Q: What surface of the target does the binder cover?

A: The target is the sulfurtransferase complex subunit TusD from Methylomonas. The modelled site spans a largely hydrophobic helix near its C-terminus and the neighbouring strands. All structures and binding outcomes here are computed predictions, not measurements.

Q: The target sequence is: MKYAVQVNASPYASNAGLNACRFIQAALAAEHQILRVFFYKEGVYHAFRYAQPPEDEFSITRYWSALAEQYGVDLVVCISAAQRRGLLCLDEAARQGKQDDDTAPGFRIAGLGQWLEATLLADRSIVFG

The starting design, a 63-residue minibinder, is: QSEEAIAEMYRLLEDFDEEFEPLKEELKEVLESGGSDEEYERAFEKLQKLLDDFQEKIQRILQ

The predicted pose of the binder on its target:
Amino acid sequence: MKYAVQVNASPYASNAGLNACRFIQAALAAEHQILRVFFYKEGVYHAFRYAQPPEDEFSITRYWSALAEQYGVDLVVCISAAQRRGLLCLDEAARQGKQDDDTAPGFRIAGLGQWLEATLLADRSIVFG
Amino acid sequence: QSEEAIAEMYRLLEDFDEEFEPLKEELKEVLESGGSDEEYERAFEKLQKLLDDFQEKIQRILQ
């Protein structure tokens, strides 16, 4: 089966992200496909690289990055949700000489069209959060 | 799991598929034509409502 997954809740306030990771692990172990994971609303905080705990502690963000690296899971952060929450500030960051995004490795910034495409390609779409 | 819960789950899946079919055509049109930001947002909102409603109904059955 091919799945499109959406994560809408903050890792700091909800288990939705952990439940999504557990689902994805089980789906991959059962030889299903995860076409795309789309981070929307407060779910975009899963991609924030500057809030990482020490290397010897669990980090859901590092766990997502490992899924992207190891299994090629396509991790997409909603551009408008990221801008609204300070993860991406194209115009202001450029003027101040900063990088334009604060996302961890394996995440990419894109628009709502990437979620729409994923739902067309997938057999099932699931929302966490 | 009762036979009643299983039957209701199949009805919900059928209802979802019927509602999603016309939305699929809208999504294809928006993606193929390169729709405006507003067209993308409207299509997204319709999709999110359908998904949220479906998952809420499934959760009620499973509880």
């Amino acid at each position: 089966m091919k799945y499109a997954v959406q994560v809408n809740a903050s890792p700091y306030a909800s288990n939705a992200g952990l439940n999504a990771c557990r689902f994805i692990q089980a789906a991959l172990a059962a030889e299903h496909q995860i076409l795309r994971v789309f981070f929307y609303k407060e779910g975009v905080y899963h991609a924030f690289r500057y809030a990482q705990p020490p290397e010897d502690e669990f980090s859901i963000t590092r766990y997502w990055s490992a899924l992207a690296e190891q299994y090629g899971v396509d991790l997409v952060v909603c551009i408008s949700a990221a801008q609204r929450r300070g993860l991406l500030c194209l115009d202001e960051a450029a003027r101040q000489g900063k990088q334009d995004d604060d996302t961890a490795p394996g995440f990419r910034i894109a628009g709502l069209g990437q979620w729409l495409e994923a739902t067309l390609l997938a057999d099932r779409s699931i929302v966490f959060g | 799991q009762s036979e009643e819960a299983i039957a209701e789950m199949y009805r919900l899946l059928e209802d979802f598929d019927e509602e999603f079919e016309p939305l699929k055509e809208e999504l294809k049109e928006v993606l193929e034509s390169g729709g405006s930001d507003e067209e993308y947002e409207r299509a997204f909102e319709k999709l999110q409502k359908l998904l949220d409603d479906f998952q809420e109904k499934i959760q009620r059955i499973l509880q």

Taking the best design so far as the reference, what does the binder mutant L27Y+L47D do?

A: Leu27 sits in the binder's first helix and Leu47 in its second. Neither has assignable contacts, because the starting design has no reliable placement on TusD. The mutant ranks worse. It also lacks a dependable pose, so contacts cannot explain the drop.

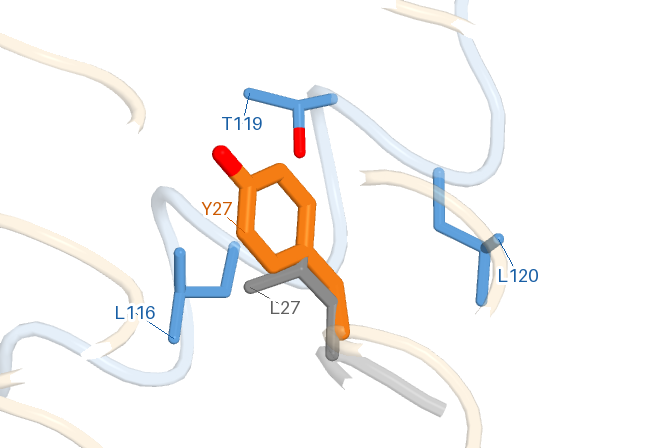
L27Y beside target Leu116, Thr119 and Leu120, with the old side chain gray, the new one orange and target residues blue. Only one of the repeated predictions is pictured each time, with dashes for its possible hydrogen bonds; the discussion ignores those that don't recur across predictions.

Q: What about L13Q+L47F?

A: These edits replace a leucine in each helix, again with no known partners. The predicted effect is negative. Placement stays uncertain, and the effects of the polar glutamine and the bulky phenylalanine cannot be separated.

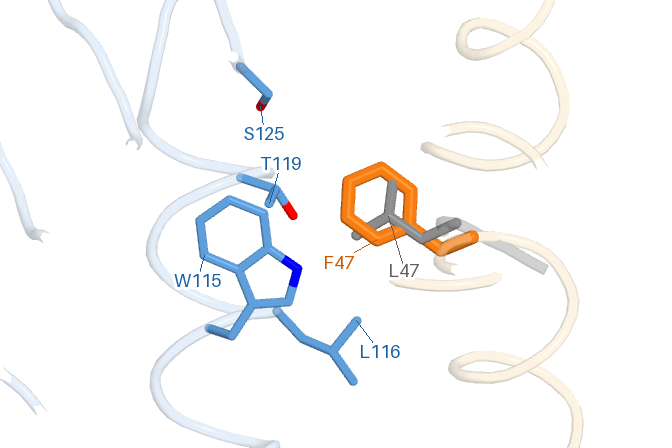
L47F with target Trp115, Leu116, Thr119 and Ser125.

Q: And F44W alone?

A: Phe44, in the binder's second helix, has no trustworthy contacts in the starting design. Tryptophan there ranks worse. The larger ring brings no settled pose, leaving the reason unclear.

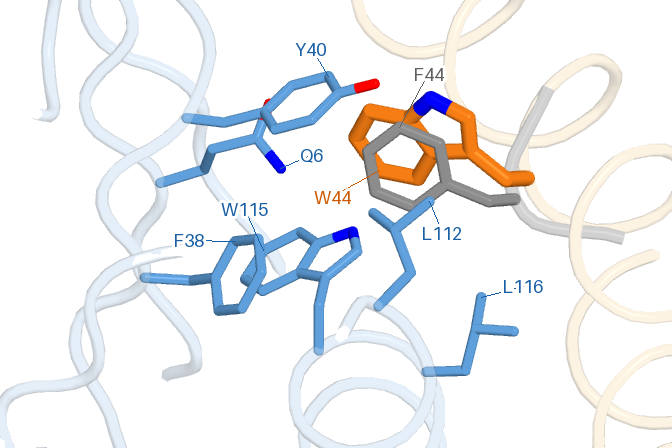
F44W among target Phe38, Tyr40, Leu112 and Trp115.

Q: What happens with L27I?

A: Binder Leu27, its partners still undefined, becomes its isomer. The predicted effect is large and positive, and this mutant becomes the reference. The binder now has a well-defined pose, with Ile27 against target Leu116 and Leu120. Isoleucine branches closer to the backbone than leucine, so the gain probably reflects a better shape for this hydrophobic patch.

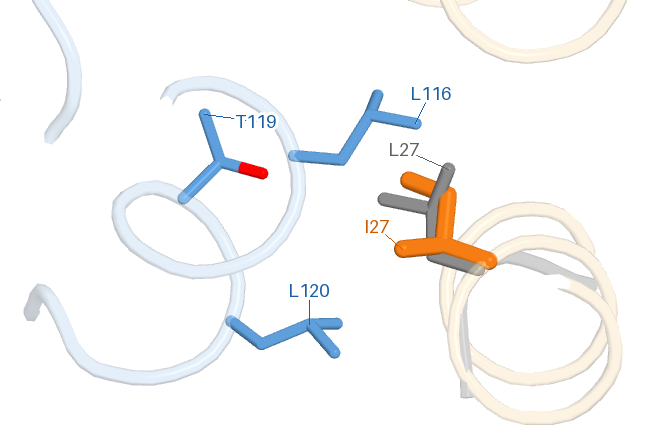
L27I next to target Leu116, Thr119 and Leu120.

Q: With Ile27 carried forward, how does I27Y+Q48L fare?

A: Ile27 touches those two target leucines, while Gln48 in the second helix hydrogen-bonds to target Gln6 and Trp115. This mutant ranks far worse and loses its defined pose. Tyrosine may crowd the patch, and leucine's side chain cannot make glutamine's hydrogen bonds; either could be responsible.

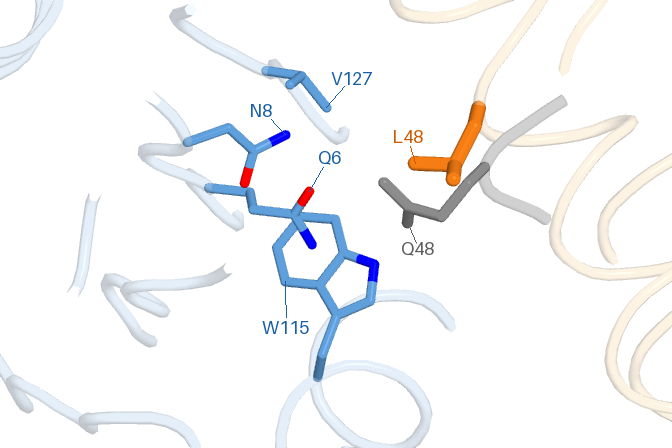
Q48L with target Gln6, Asn8, Trp115 and Val127.

Q: What about two valines, I27V+L51V?

A: Ile27 rests on the target helix, and Leu51, in the binder's second helix, lies against target strand residues Ser125 and Val127. The predicted effect is strongly negative. No reliable pose remains, perhaps because the shorter side chains leave gaps at one or both sites.

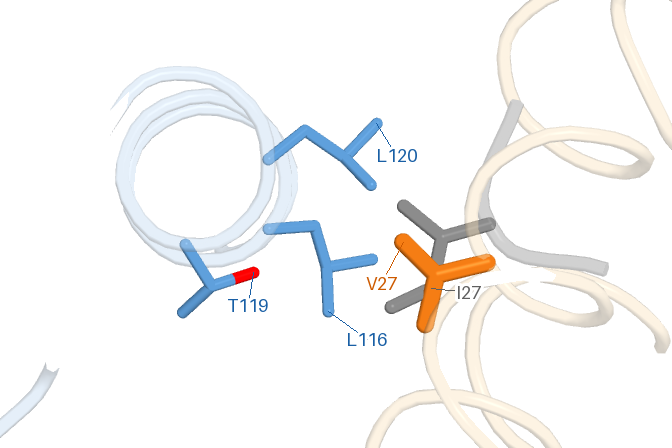
I27V near target Leu116, Thr119 and Leu120.

Q: How does I27A+A43F compare?

A: Both binder positions face target Leu116: Ile27 presses against it, and Ala43 grazes it from the second helix. The pair ranks far worse, with no dependable placement. A ring added at position 43 apparently does not replace the bulk removed at 27, and may itself clash.

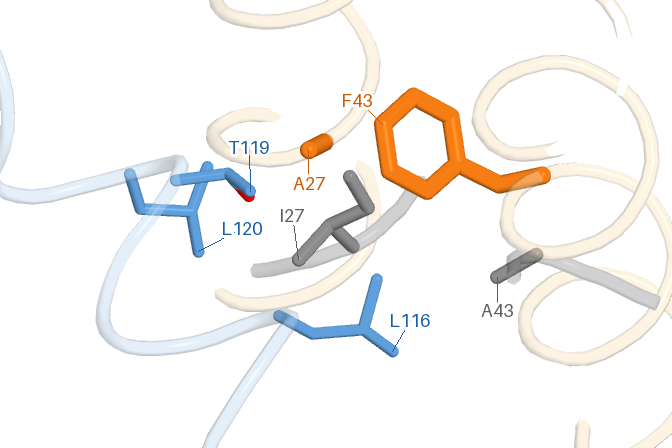
I27A+A43F with target Leu116, Thr119 and Leu120.

Q: And D17E+Q48Y?

A: Asp17 in the binder's first helix forms a salt bridge with target Arg124, and Gln48 bonds to target Gln6 and Trp115. The predicted effect is large and negative, and the pose becomes uncertain. Glutamate keeps the charge, which makes the bulky tyrosine the likelier cause, though the pair does not isolate it.

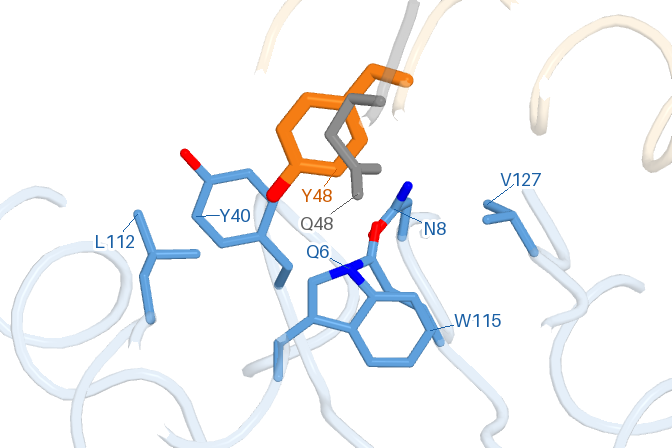
Q48Y among target Gln6, Asn8, Tyr40 and Trp115.

Q: What does F16W do?

A: Phe16, in the binder's first helix, only brushes target Arg124. The mutant ranks far worse. Tryptophan makes the same glancing contact, and binder Phe44 even gains packing against target Phe38, so the contacts do not explain this result.

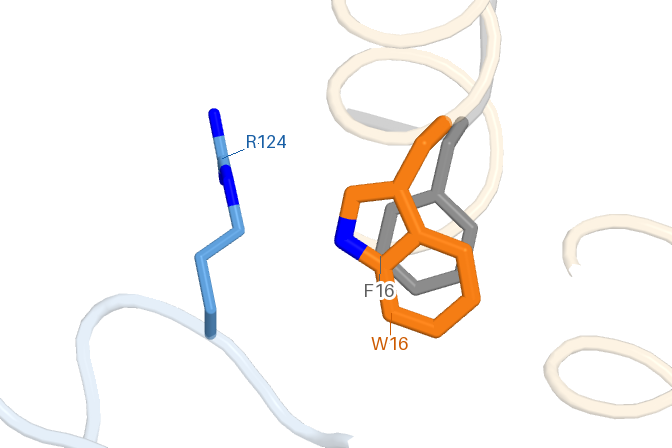
F16W beside target Arg124.

Q: What comes of F20L+L51V?

A: Phe20 in the first helix covers target Thr119, while Leu51 meets target Ser125 and Val127. Here the predicted effect is strongly negative, and the binder cannot be placed with confidence. Both edits shrink hydrophobic side chains, which suggests lost packing, although neither is tested alone.

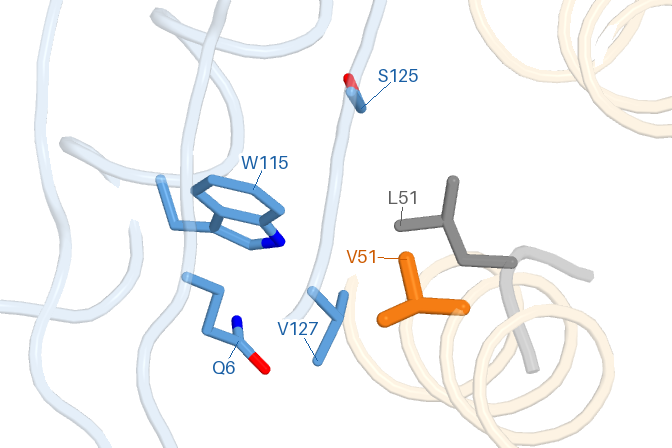
L51V with target Gln6, Trp115, Ser125 and Val127.

Q: How about I27F+Q55N?

A: Ile27 contacts the target's leucine pair. Gln55, in the binder's second helix, lies against target Val127 and hydrogen-bonds to its backbone. The mutant ranks far worse and has no clear pose. The ring may fit poorly, or the shorter asparagine may fail to reach the strand.

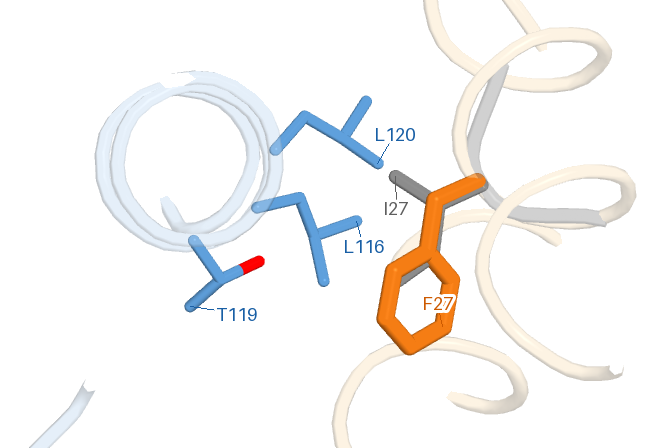
I27F alongside target Leu116, Thr119 and Leu120.

Q: And Q55I by itself?

A: Binder Gln55 offers target Val127 both packing and a hydrogen bond. The predicted effect of replacing it is negative. Isoleucine keeps the packing but loses the bond; elsewhere, binder Leu51 leaves target Ser125 and binder Phe44 gains target Phe38. The strand's backbone probably favors a polar partner.

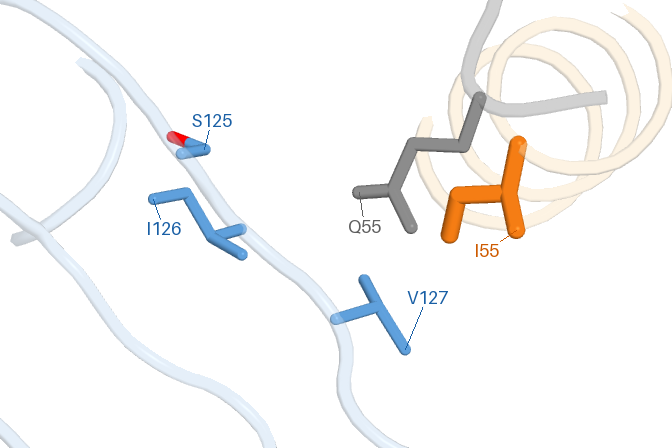
Q55I with target Ser125, Ile126 and Val127.

Q: What does L13D+K28L change?

A: In the binder's first helix, Leu13 leans on target Arg124 and Lys28 on target Leu120. This mutant ranks far worse. Leu28 still meets Leu120, but Asp13 hardly reaches the arginine despite their opposite charges, and binder Phe20 loses target Thr119. Reduced packing along this helix is a plausible cause.

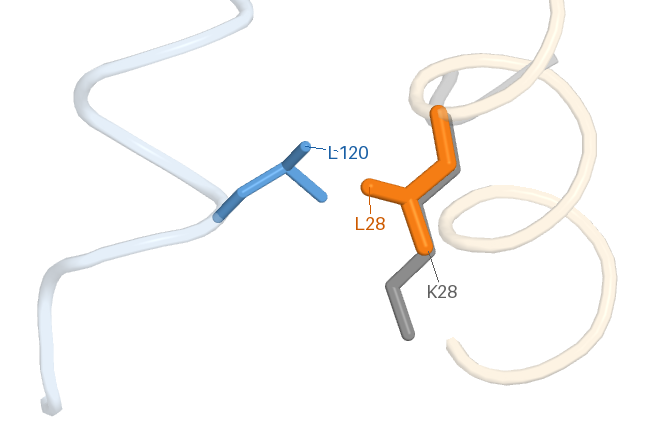
K28L next to target Leu120.

Q: What about F44I?

A: In the reference, binder Phe44 nestles among target Tyr40, Leu112, Trp115 and Leu116. The edit has a large negative predicted effect, leaving no reliable pose. Since tryptophan also ranks worse in the starting design, this pocket seems to suit the size and flat shape of phenylalanine.

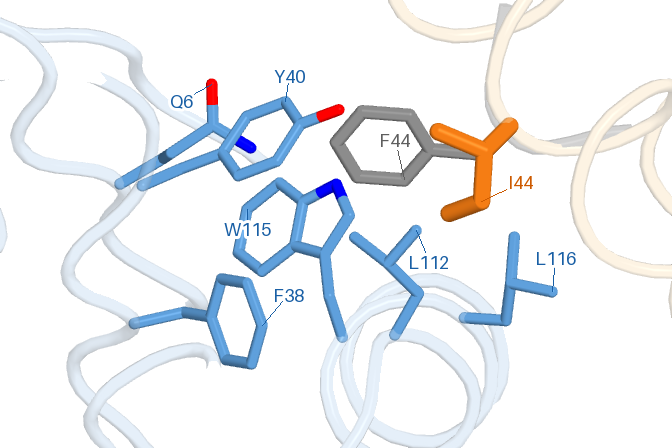
F44I among target Tyr40, Leu112, Trp115 and Leu116.

Q: And I27V+F44R?

A: Binder Ile27 covers the leucine patch, and Phe44 fills the adjoining pocket. Together the edits rank far worse, and placement is again doubtful. Burying arginine's charge among hydrophobic residues is likely costly, and the smaller valine may add to the loss.

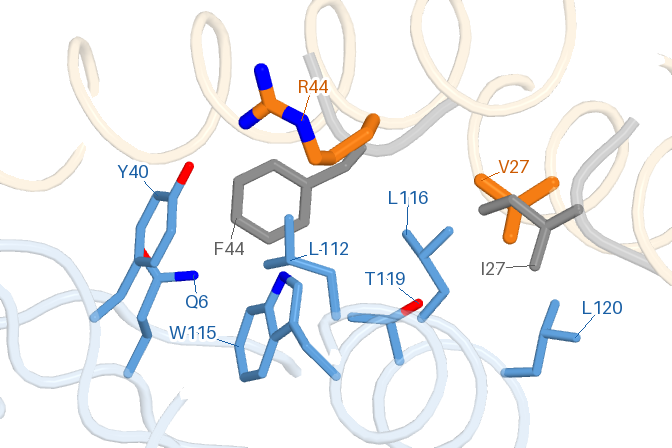
I27V+F44R with target Tyr40, Leu112, Trp115, Leu116 and Leu120.

Q: How does L13R+L47N fare?

A: Binder Leu13 touches target Arg124, and Leu47 sits against target Trp115 and Thr119. The mutant ranks better and becomes the reference. Asn47 hydrogen-bonds to Trp115, while Arg13 lies along Arg124 despite their like charges. Binder Ala43 now packs against target Leu116, and binder Phe44 trades that leucine for target Phe38. Binder Asp17 loses its salt bridge, and Gln48 its bond to Trp115. The new hydrogen bond and repacking may outweigh those losses, but neither edit can take the credit alone.

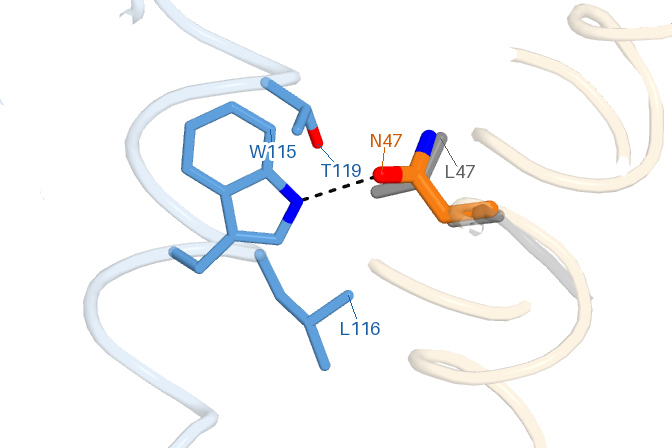
L47N beside target Trp115, Leu116 and Thr119.

Q: Which design is best overall?

A: The one carrying L13R+L27I+L47N, which ranks far better than the start and has a confidently predicted interface. Its sequence is: QSEEAIAEMYRLREDFDEEFEPLKEEIKEVLESGGSDEEYERAFEKNQKLLDDFQEKIQRILQ

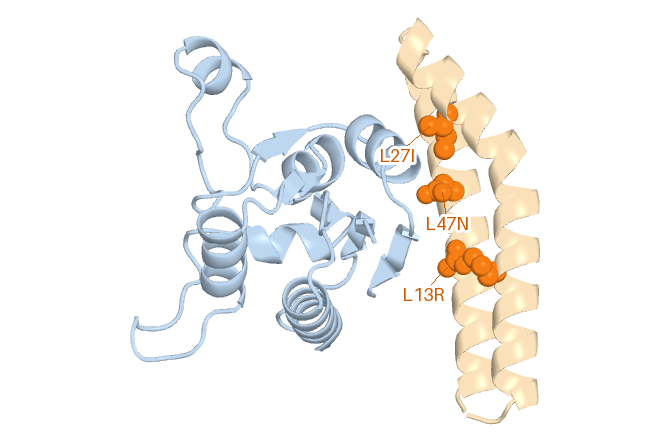
The whole final complex, with the target pale blue, the binder pale orange and side chains that differ from the start as orange spheres.

Q: What does this target want from a binder?

A: The predictions favor a closely fitted hydrophobic centre. The clearest preferences are isoleucine at binder position 27, against target Leu116 and Leu120, and phenylalanine at 44, among target Phe38, Tyr40, Leu112 and Trp115. Binder Phe20, Lys24, Lys28, Leu31, Tyr40 and Ala43 cover more of the target helix, and Leu51 meets the strand, though none is tested individually.

Around that centre, they favor amide side chains that make hydrogen bonds: binder Asn47 to target Trp115, Gln48 to target Gln6, and Gln55 to the backbone of target Val127. Only Gln55 has support from a single edit, and arginine at 13 is favored only as part of a pair with Asn47.

The predictions argue against replacing binder Phe44 or enlarging Phe16 to tryptophan. Less directly, through paired edits, they also discourage smaller or aromatic residues at 27, valine at 51, and leucine or tyrosine at 48.